# Editing a minibinder against a Streptomyces AraC family regulator

The target is an AraC family transcriptional regulator from Streptomyces.

Target sequence: MPWPWLEQWVISERLEAACRLLTSPQHAGLPVSAVAARCGFTSPSHFTRRFRATYGVTPREWRRHRTGEASRAVPEDRP

Starting minibinder: SEEEIKKILEILYKEARELLKEARKRAEDGDLGASYELIPKYRTIKVLAWGLENGIIKPDKVKEAYKNIAETLRKKYGIELKPLQ

Here is the predicted structure of the unmutated complex.
């Protein structure tokens, strides 16, 4: 695309959706690769690299660190 | 420490609000490209704050990611985020 800001906008939306899916108790059994696919990433390795570059942790670490509070919090648009 | 986390969260939420305001201002001024590049940074800061608040991300990782965002915004847009510590 000739608009590189659109690609970054789309990727950021997909990554935020992935954060919500990874912390959802309803999807606790969903492999990271399936999370990536549901969020529109065709490559699980690309998803993991972009996720880590953005948040400083891997999708697996994101899911694991949430244990114990799994059902109560999802990312919000507002603080 | 709990106090450190509270200070970081206060800054993250404030800076995210200001960045969203800046994105809206640039869109109103006709610079949609700049506005659309600021929105992903705003989103990332919100996710970092949420992750820190819920114990998903440690303060050191939040500081590292935030520093990268702040450097990009300073270099490309002249936007100065308040530093963490």
């Amino acid at each position: 695309m000739p608009w590189p800001w659109l690609e970054q906008w789309v990727i950021s939306e997909r990554l935020e959706a992935a954060c919500r899916l990874l912390t959802s108790p309803q999807h606790a059994g969903l492999p990271v690769s399936a999370v990536a696919a549901r969020c529109g990433f065709t490559s699980p390795s690309h998803f993991t690299r972009r996720f880590r570059a953005t948040y400083g942790v891997t999708p697996r670490e994101w899911r694991r660190h949430r244990t114990g509070e799994a059902s109560r919090a999802v990312p919000e648009d507002r603080p | 420490s709990e106090e450190e986390i509270k200070k970081i969260l206060e800054i993250l939420y404030k800076e995210a609000r200001e960045l969203l305001k800046e994105a809206r201002k640039r869109a109103e001024d006709g610079d949609l490209g700049a506005s659309y590049e600021l929105i992903p940074k705003y989103r990332t800061i919100k996710v970092l704050a949420w992750g820190l608040e819920n114990g998903i991300i440690k303060p050191d990782k939040v500081k590292e990611a935030y520093k990268n965002i702040a450097e990009t915004l300073r270099k490309k847009y002249g936007i100065e985020l308040k530093p963490l510590q």

All structures and binding effects here are computed rather than measured, and they may be mistaken.

## The target's N-terminal helix and the loop around its V57

The first mutant, G33P/P40A, is predicted to be beneficial. Both edits lie in the binder's second helix. G33 only grazes target W5, whereas proline rests against it, offering a nonpolar ring to the indole. P40 sits against target S12, and the smaller alanine just brushes Q8, W9 and S12. The pose shifts, bringing binder Y36 onto target L6 and binder R43 closer against target E16. Either edit could be responsible, and the pair becomes the current lead.

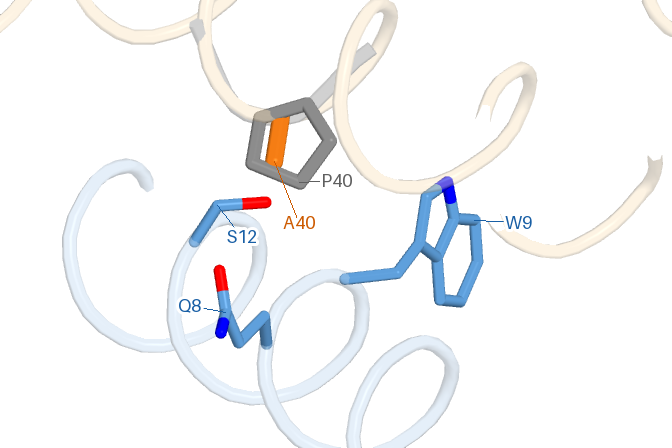
P40A beside target Q8, W9 and S12, with the old side chain in gray, the new one in orange and target residues in blue. Only one of the repeated predictions is pictured each time, with dashes for its possible hydrogen bonds; some don't hold up in repeat predictions, and the text doesn't count them.

With Y36F/I57L, predicted affinity is higher again, and both edits are kept. Phenylalanine retains the tyrosine's contacts with target W5, L6 and W9. In the binder loop after the second helix, leucine meets target V57 and W62 as isoleucine did. Unchanged partners leave the gain unexplained, though shedding a hydroxyl or moving a branch may suit these nonpolar patches.

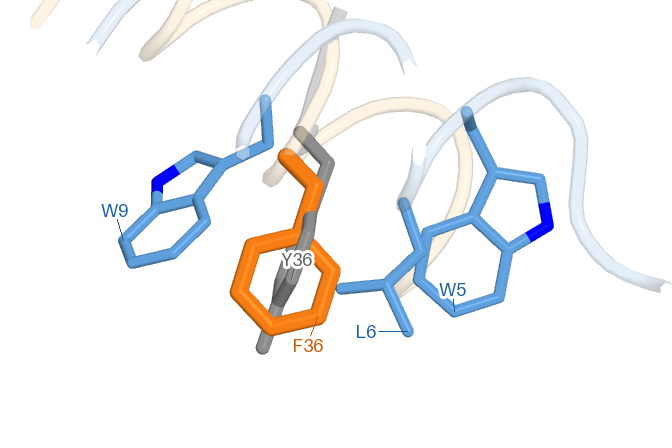
Y36F with target W5, L6 and W9.

I39A/D60E/K61R is predicted to be neutral. Alanine still reaches target W9, suggesting that position 39 can do without a large side chain. In the binder's third helix, neither acid at 60 holds a steady contact, while arginine at 61 lies against target V57, which lysine only skimmed. Neutral and deleterious mutants are set aside, so the current lead stands.

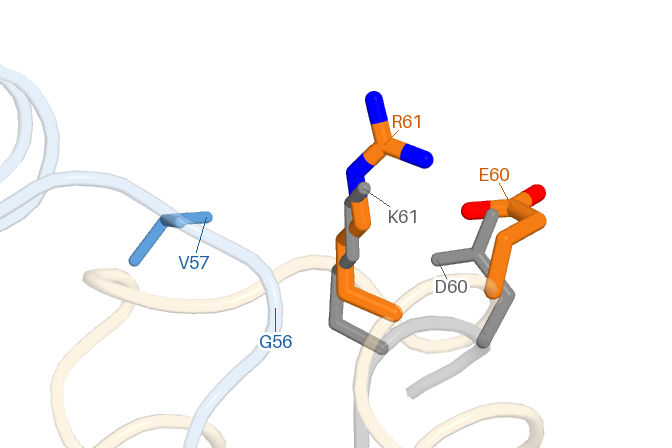
K61R and D60E near target G56 and V57.

The modelled interface deteriorates with P33G/F36K. Glycine gives up most of proline's contact with target W5. Lysine still lies along target W5 and W9 but misses L6, and it brings a charge to a nonpolar patch. Both changes plausibly contribute.

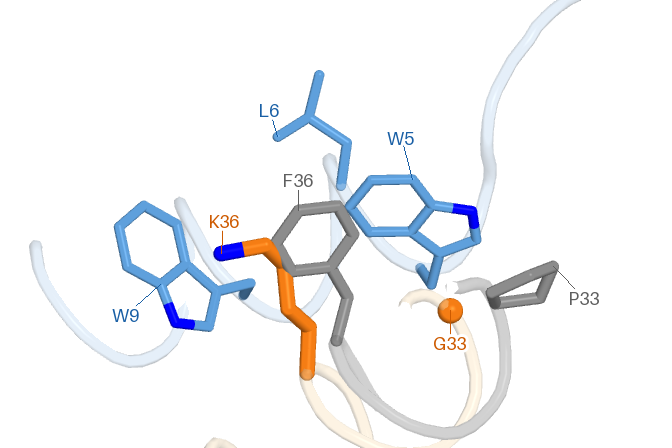
F36K and P33G with target W5, L6 and W9.

## The middle and flanks of the binding face

E18K/F36M/W50E lowers predicted affinity. Position 18, in the binder's first helix, has no steady target contact with either charge, and methionine keeps the partners of F36. The clearest loss is at 50, where tryptophan covers target T23 and W62 and glutamate engages nothing consistently. Removing that broad ring is a likely cost, though it is not tested alone.

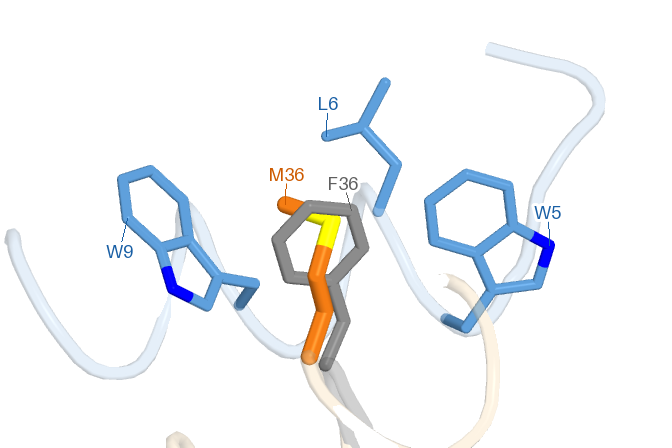
F36M with target W5, L6 and W9.

R43L/V47Y/G55D is predicted to be strongly deleterious, and the model can no longer place the binder reliably. In the current lead, R43 hydrogen-bonds to target S12 and the backbone of W9, lies against E13 and forms a salt bridge with E16. Leucine can make none of those polar bonds. Binder V47 nestles among target E16, C19, Y55 and W62, where tyrosine may be too large. G55D adds a charge to a loop position that only grazes target H65.

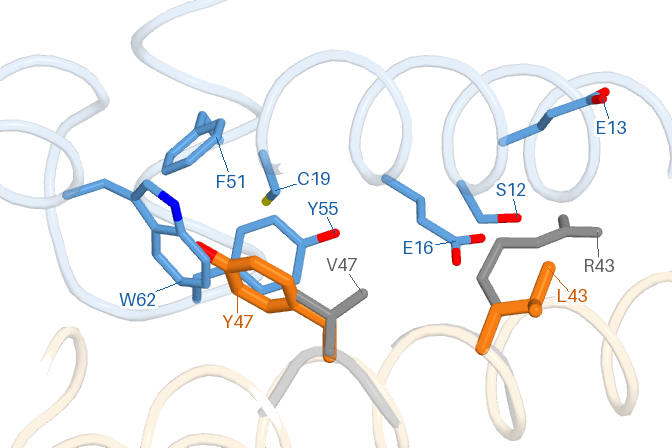
R43L and V47Y laid onto the earlier design's pose, with target S12, E13, E16, C19, Y55 and W62.

The modelled interface improves with E37T/K41R/A65V. Positions 37 and 41 stay peripheral: both skim target Q8 before and after, and threonine also brushes W5. In the third helix, A65 hardly reaches target T54, whereas valine settles against target Y55. Binder K61 also gains contact with target G56, including a hydrogen bond to its backbone. Added nonpolar contact at 65 is a plausible reason for the gain, but the edits arrive together, and all three enter the current lead.

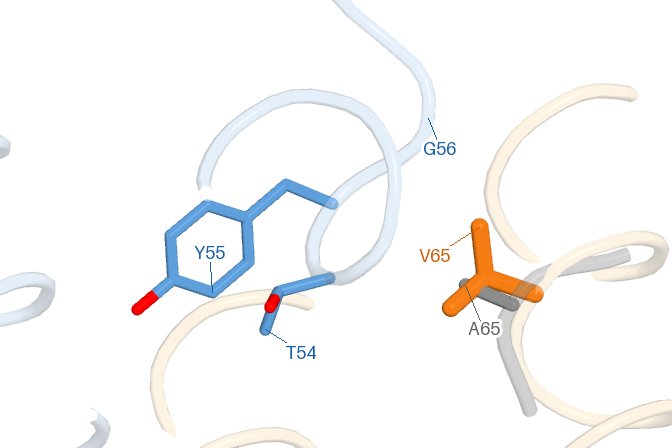
A65V near target T54, Y55 and G56.

Predicted affinity is much lower for L32Q/L57A. Binder L32 has only a glancing contact with target W5, which glutamine loses. Alanine at 57 abandons target V57 and W62, and the hydrogen bond from binder K61 to target G56 disappears. The likelier explanation is that the loop needs a larger hydrophobic side chain to reach its patch.

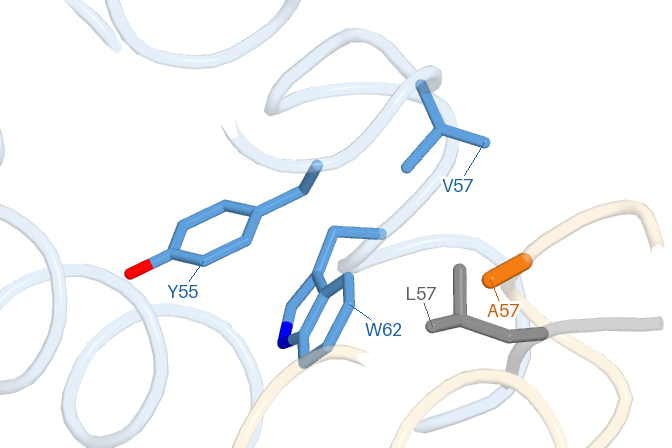
L57A with target Y55, V57 and W62.

## Target W5 and W9, and the polar patch beside them

P33G/T37E restores two starting residues and is predicted to be deleterious. Glycine again leaves target W5 scarcely touched, while glutamate brushes Q8 but loses threonine's light contact with W5. The distant bond between binder K61 and target G56 also goes. The result fits a benefit from covering W5, without separating the two edits.

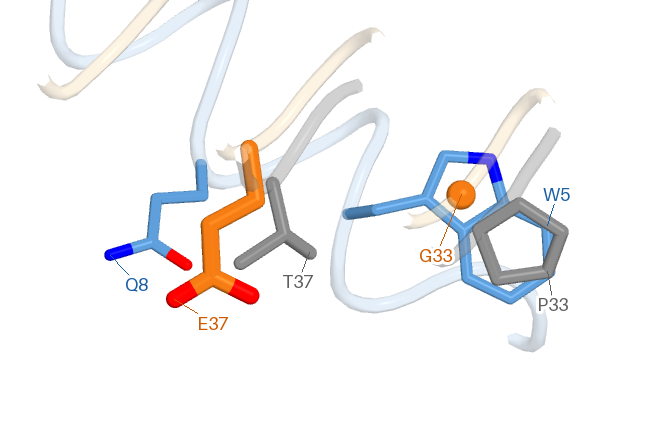
T37E and P33G near target W5 and Q8.

With P33F/F36I/R43Y, the modelled interface deteriorates sharply and no dependable pose remains. The edits change both residues resting on target W5 and remove the charge that pairs with target E16. Tyrosine can donate a hydrogen bond, but probably cannot replace the network made by arginine's guanidinium group.

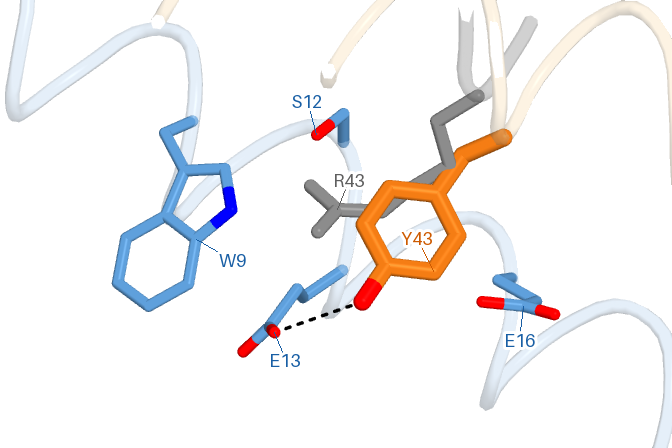
R43Y with target W9, S12, E13 and E16.

L32F/I39L leaves predicted affinity about unchanged and is set aside. Phenylalanine at 32 skims target W5 much as leucine does. Position 39 trades target W9 for P79 in the target's tail, again suggesting tolerance there. Binder K61 loses its hydrogen bond to target G56 with no evident net penalty, so that bond may be dispensable.

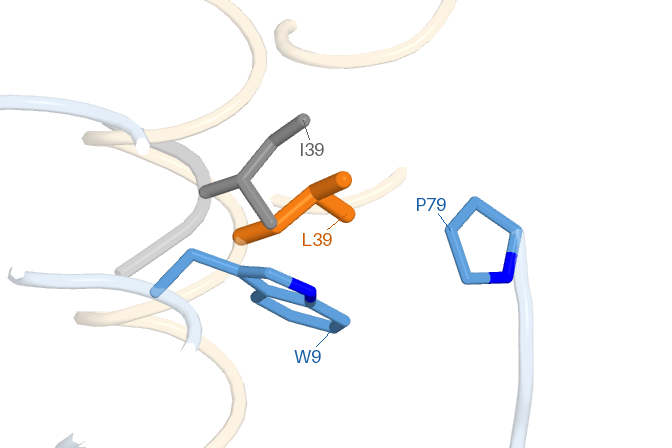
I39L with target W9 and P79.

R43L/I56T is predicted to be highly deleterious, leaving the binder's placement uncertain. Leucine again removes the polar bonds to target W9, S12 and E16. In the binder loop, threonine is smaller and more polar than the isoleucine that lies against target W62 and H65. Two separate parts of the interface may be weakened at once.

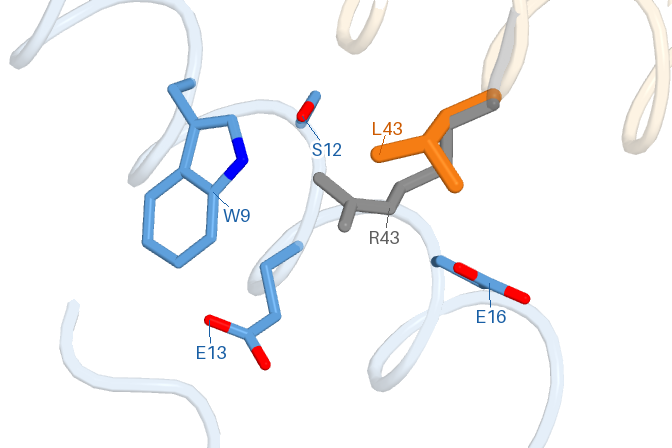
R43L laid onto the earlier design's pose, with target W9, S12, E13 and E16.

For A40L/R43W, predicted affinity is far lower, and no reliable complex emerges. Binder A40 lightly touches target Q8, W9 and S12, and leucine may crowd that space. Tryptophan, one helical turn along, offers plenty of surface but no positive charge for target E16. Bulk seems a poor substitute for arginine's chemistry.

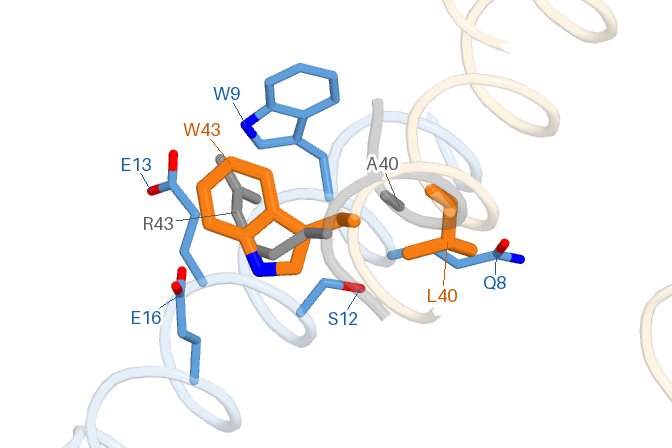
R43W and A40L with target Q8, W9, S12, E13 and E16.

P33G/F36Y/L57I makes the modelled interface deteriorate severely, with no trustworthy pose. It takes away the proline on target W5, returns a hydroxyl to the W5, L6 and W9 patch, and puts isoleucine back beside target V57 and W62. The direction agrees with the earlier gains. The size is not explained by the contacts, since the starting design docks with all three of these residues.

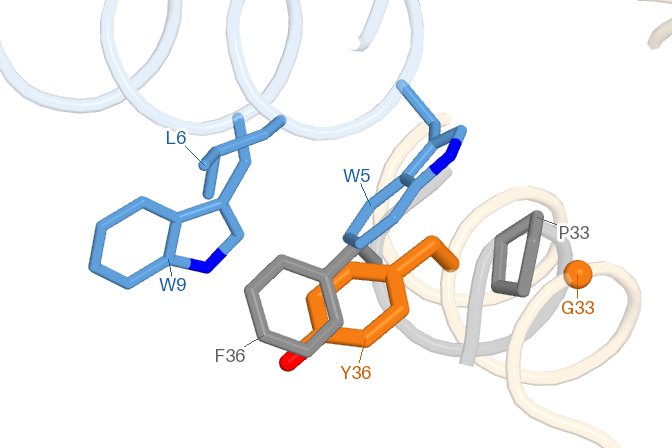
F36Y and P33G laid onto the earlier design's pose, with target W5, L6 and W9.

P33F/F36V is also predicted to be strongly deleterious. Phenylalanine at 33 still meets target W5, while valine at 36 keeps W5 and W9 but falls short of L6. Binder R43 and K61 lose their hydrogen bonds to the backbone of target W9 and G56, respectively. Moving the aromatic ring from 36 to 33 may seat the binder differently, even though both tryptophans remain in contact.

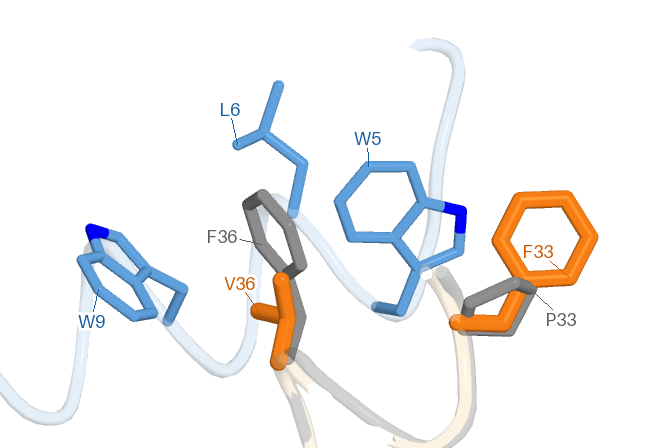
F36V and P33F with target W5, L6 and W9.

## From target W9 across to Y55 and W62

Predicted affinity is much lower with R43P/T44V/L48I, and the model finds no convincing pose. Proline removes arginine's polar bonds and, lacking a backbone NH, may distort the middle of the helix. Binder T44 normally touches target T54 and Y55, and binder L48 touches Y55. Their replacements are similar in size, but any effect they have cannot be separated from the proline's.

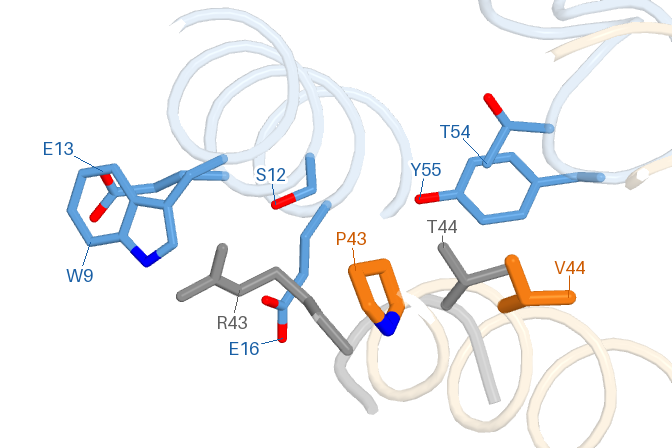
R43P and T44V laid onto the earlier design's pose, with target W9, S12, E13, E16, T54 and Y55.

The modelled interface deteriorates with F36D/L57I/K61E. Aspartate touches target W5, Q8 and W9 and hydrogen-bonds to the backbone of the latter two, but gives up L6. Isoleucine keeps target V57 and loses W62. Glutamate at 61 exchanges lysine's bond to target G56 for contact with V57, and binder R43 loses its bond to the backbone of target W9. The new hydrogen bonds apparently do not repay these losses.

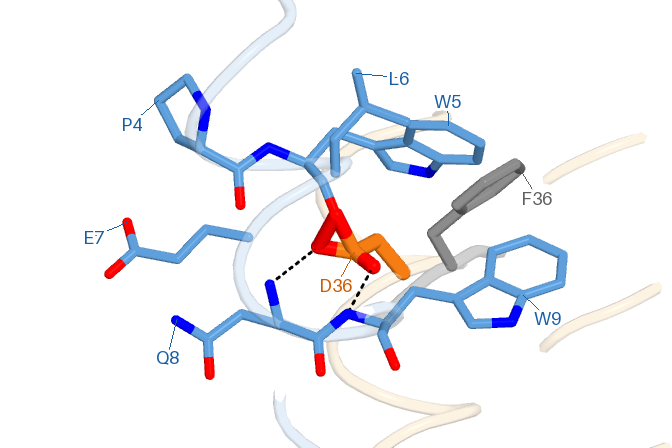
F36D with target P4, W5, L6, E7, Q8 and W9.

V47L/L48I/K61S is predicted to be severely deleterious, with no reliable placement of the binder. Leucine enlarges the side chain that fits among target E16, C19, Y55 and W62, and isoleucine changes the shape presented to Y55. Serine is probably too short for lysine's bond to target G56. Since that bond was lost earlier at little apparent cost, a tight fit around 47 and 48 is the likelier explanation.

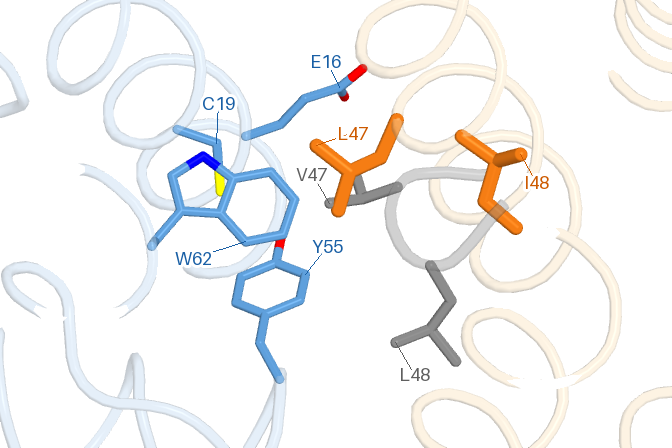
V47L and L48I with target E16, C19, Y55 and W62.

A40P/R43Y gives far lower predicted affinity. Proline rests against target Q8 and S12. Tyrosine touches target E16 and D77 but makes neither the salt bridge nor the hydrogen bonds of arginine. Farther along, binder L48 loses target Y55 and binder K61 loses its bond to G56, suggesting that the disturbance spreads along the interface.

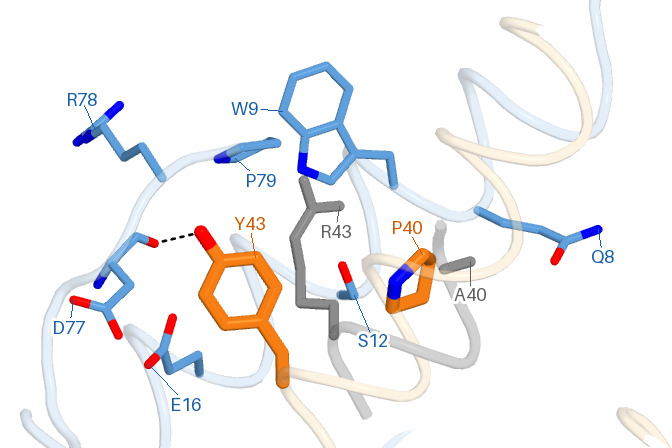
R43Y and A40P with target Q8, W9, S12, E16 and D77.

## What the predictions favor

The best design carries G33P/Y36F/E37T/P40A/K41R/I57L/A65V. Its predicted affinity is far higher than that of the starting design, and its interface is modelled with confidence.

Final sequence: SEEEIKKILEILYKEARELLKEARKRAEDGDLPASFTLIARYRTIKVLAWGLENGILKPDKVKEVYKNIAETLRKKYGIELKPLQ

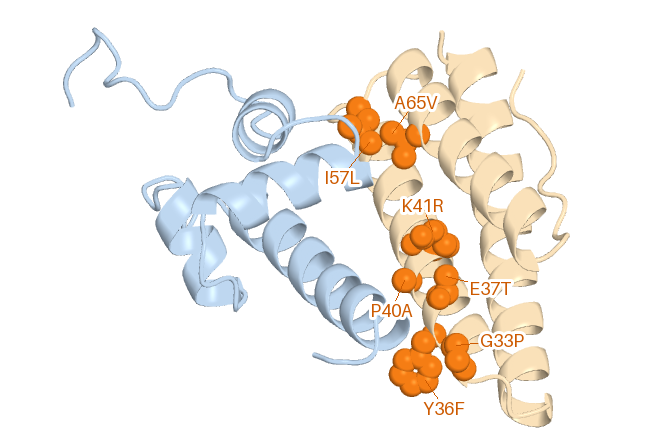
The whole final complex, with the target in pale blue, the binder in pale orange and side chains that differ from the start as orange spheres.

The predictions favor a polar anchor between two largely nonpolar patches. The anchor is binder R43, which bonds to target S12, E16 and the backbone of W9. Every mutant that replaces it, whether with leucine, tyrosine, tryptophan or proline, fares far worse, although each carries other edits too.

On one side, target W5, L6 and W9 are best served by proline at binder position 33 and phenylalanine at 36, with a small alanine nearby at 40. On the other, target Y55 and W62 and their neighbors favor a compact valine at 47, threonine at 44, a broad tryptophan at 50, and aliphatic side chains at 48, 56, 57 and 65, with leucine preferred at 57. Binder positions 32, 39, 60 and 61 appear more tolerant.

With the caution that no edit is tested alone, the predictions argue against replacing R43, enlarging 40 or 47, returning 33 to glycine, shrinking 57, or putting a charge at 36 or 50.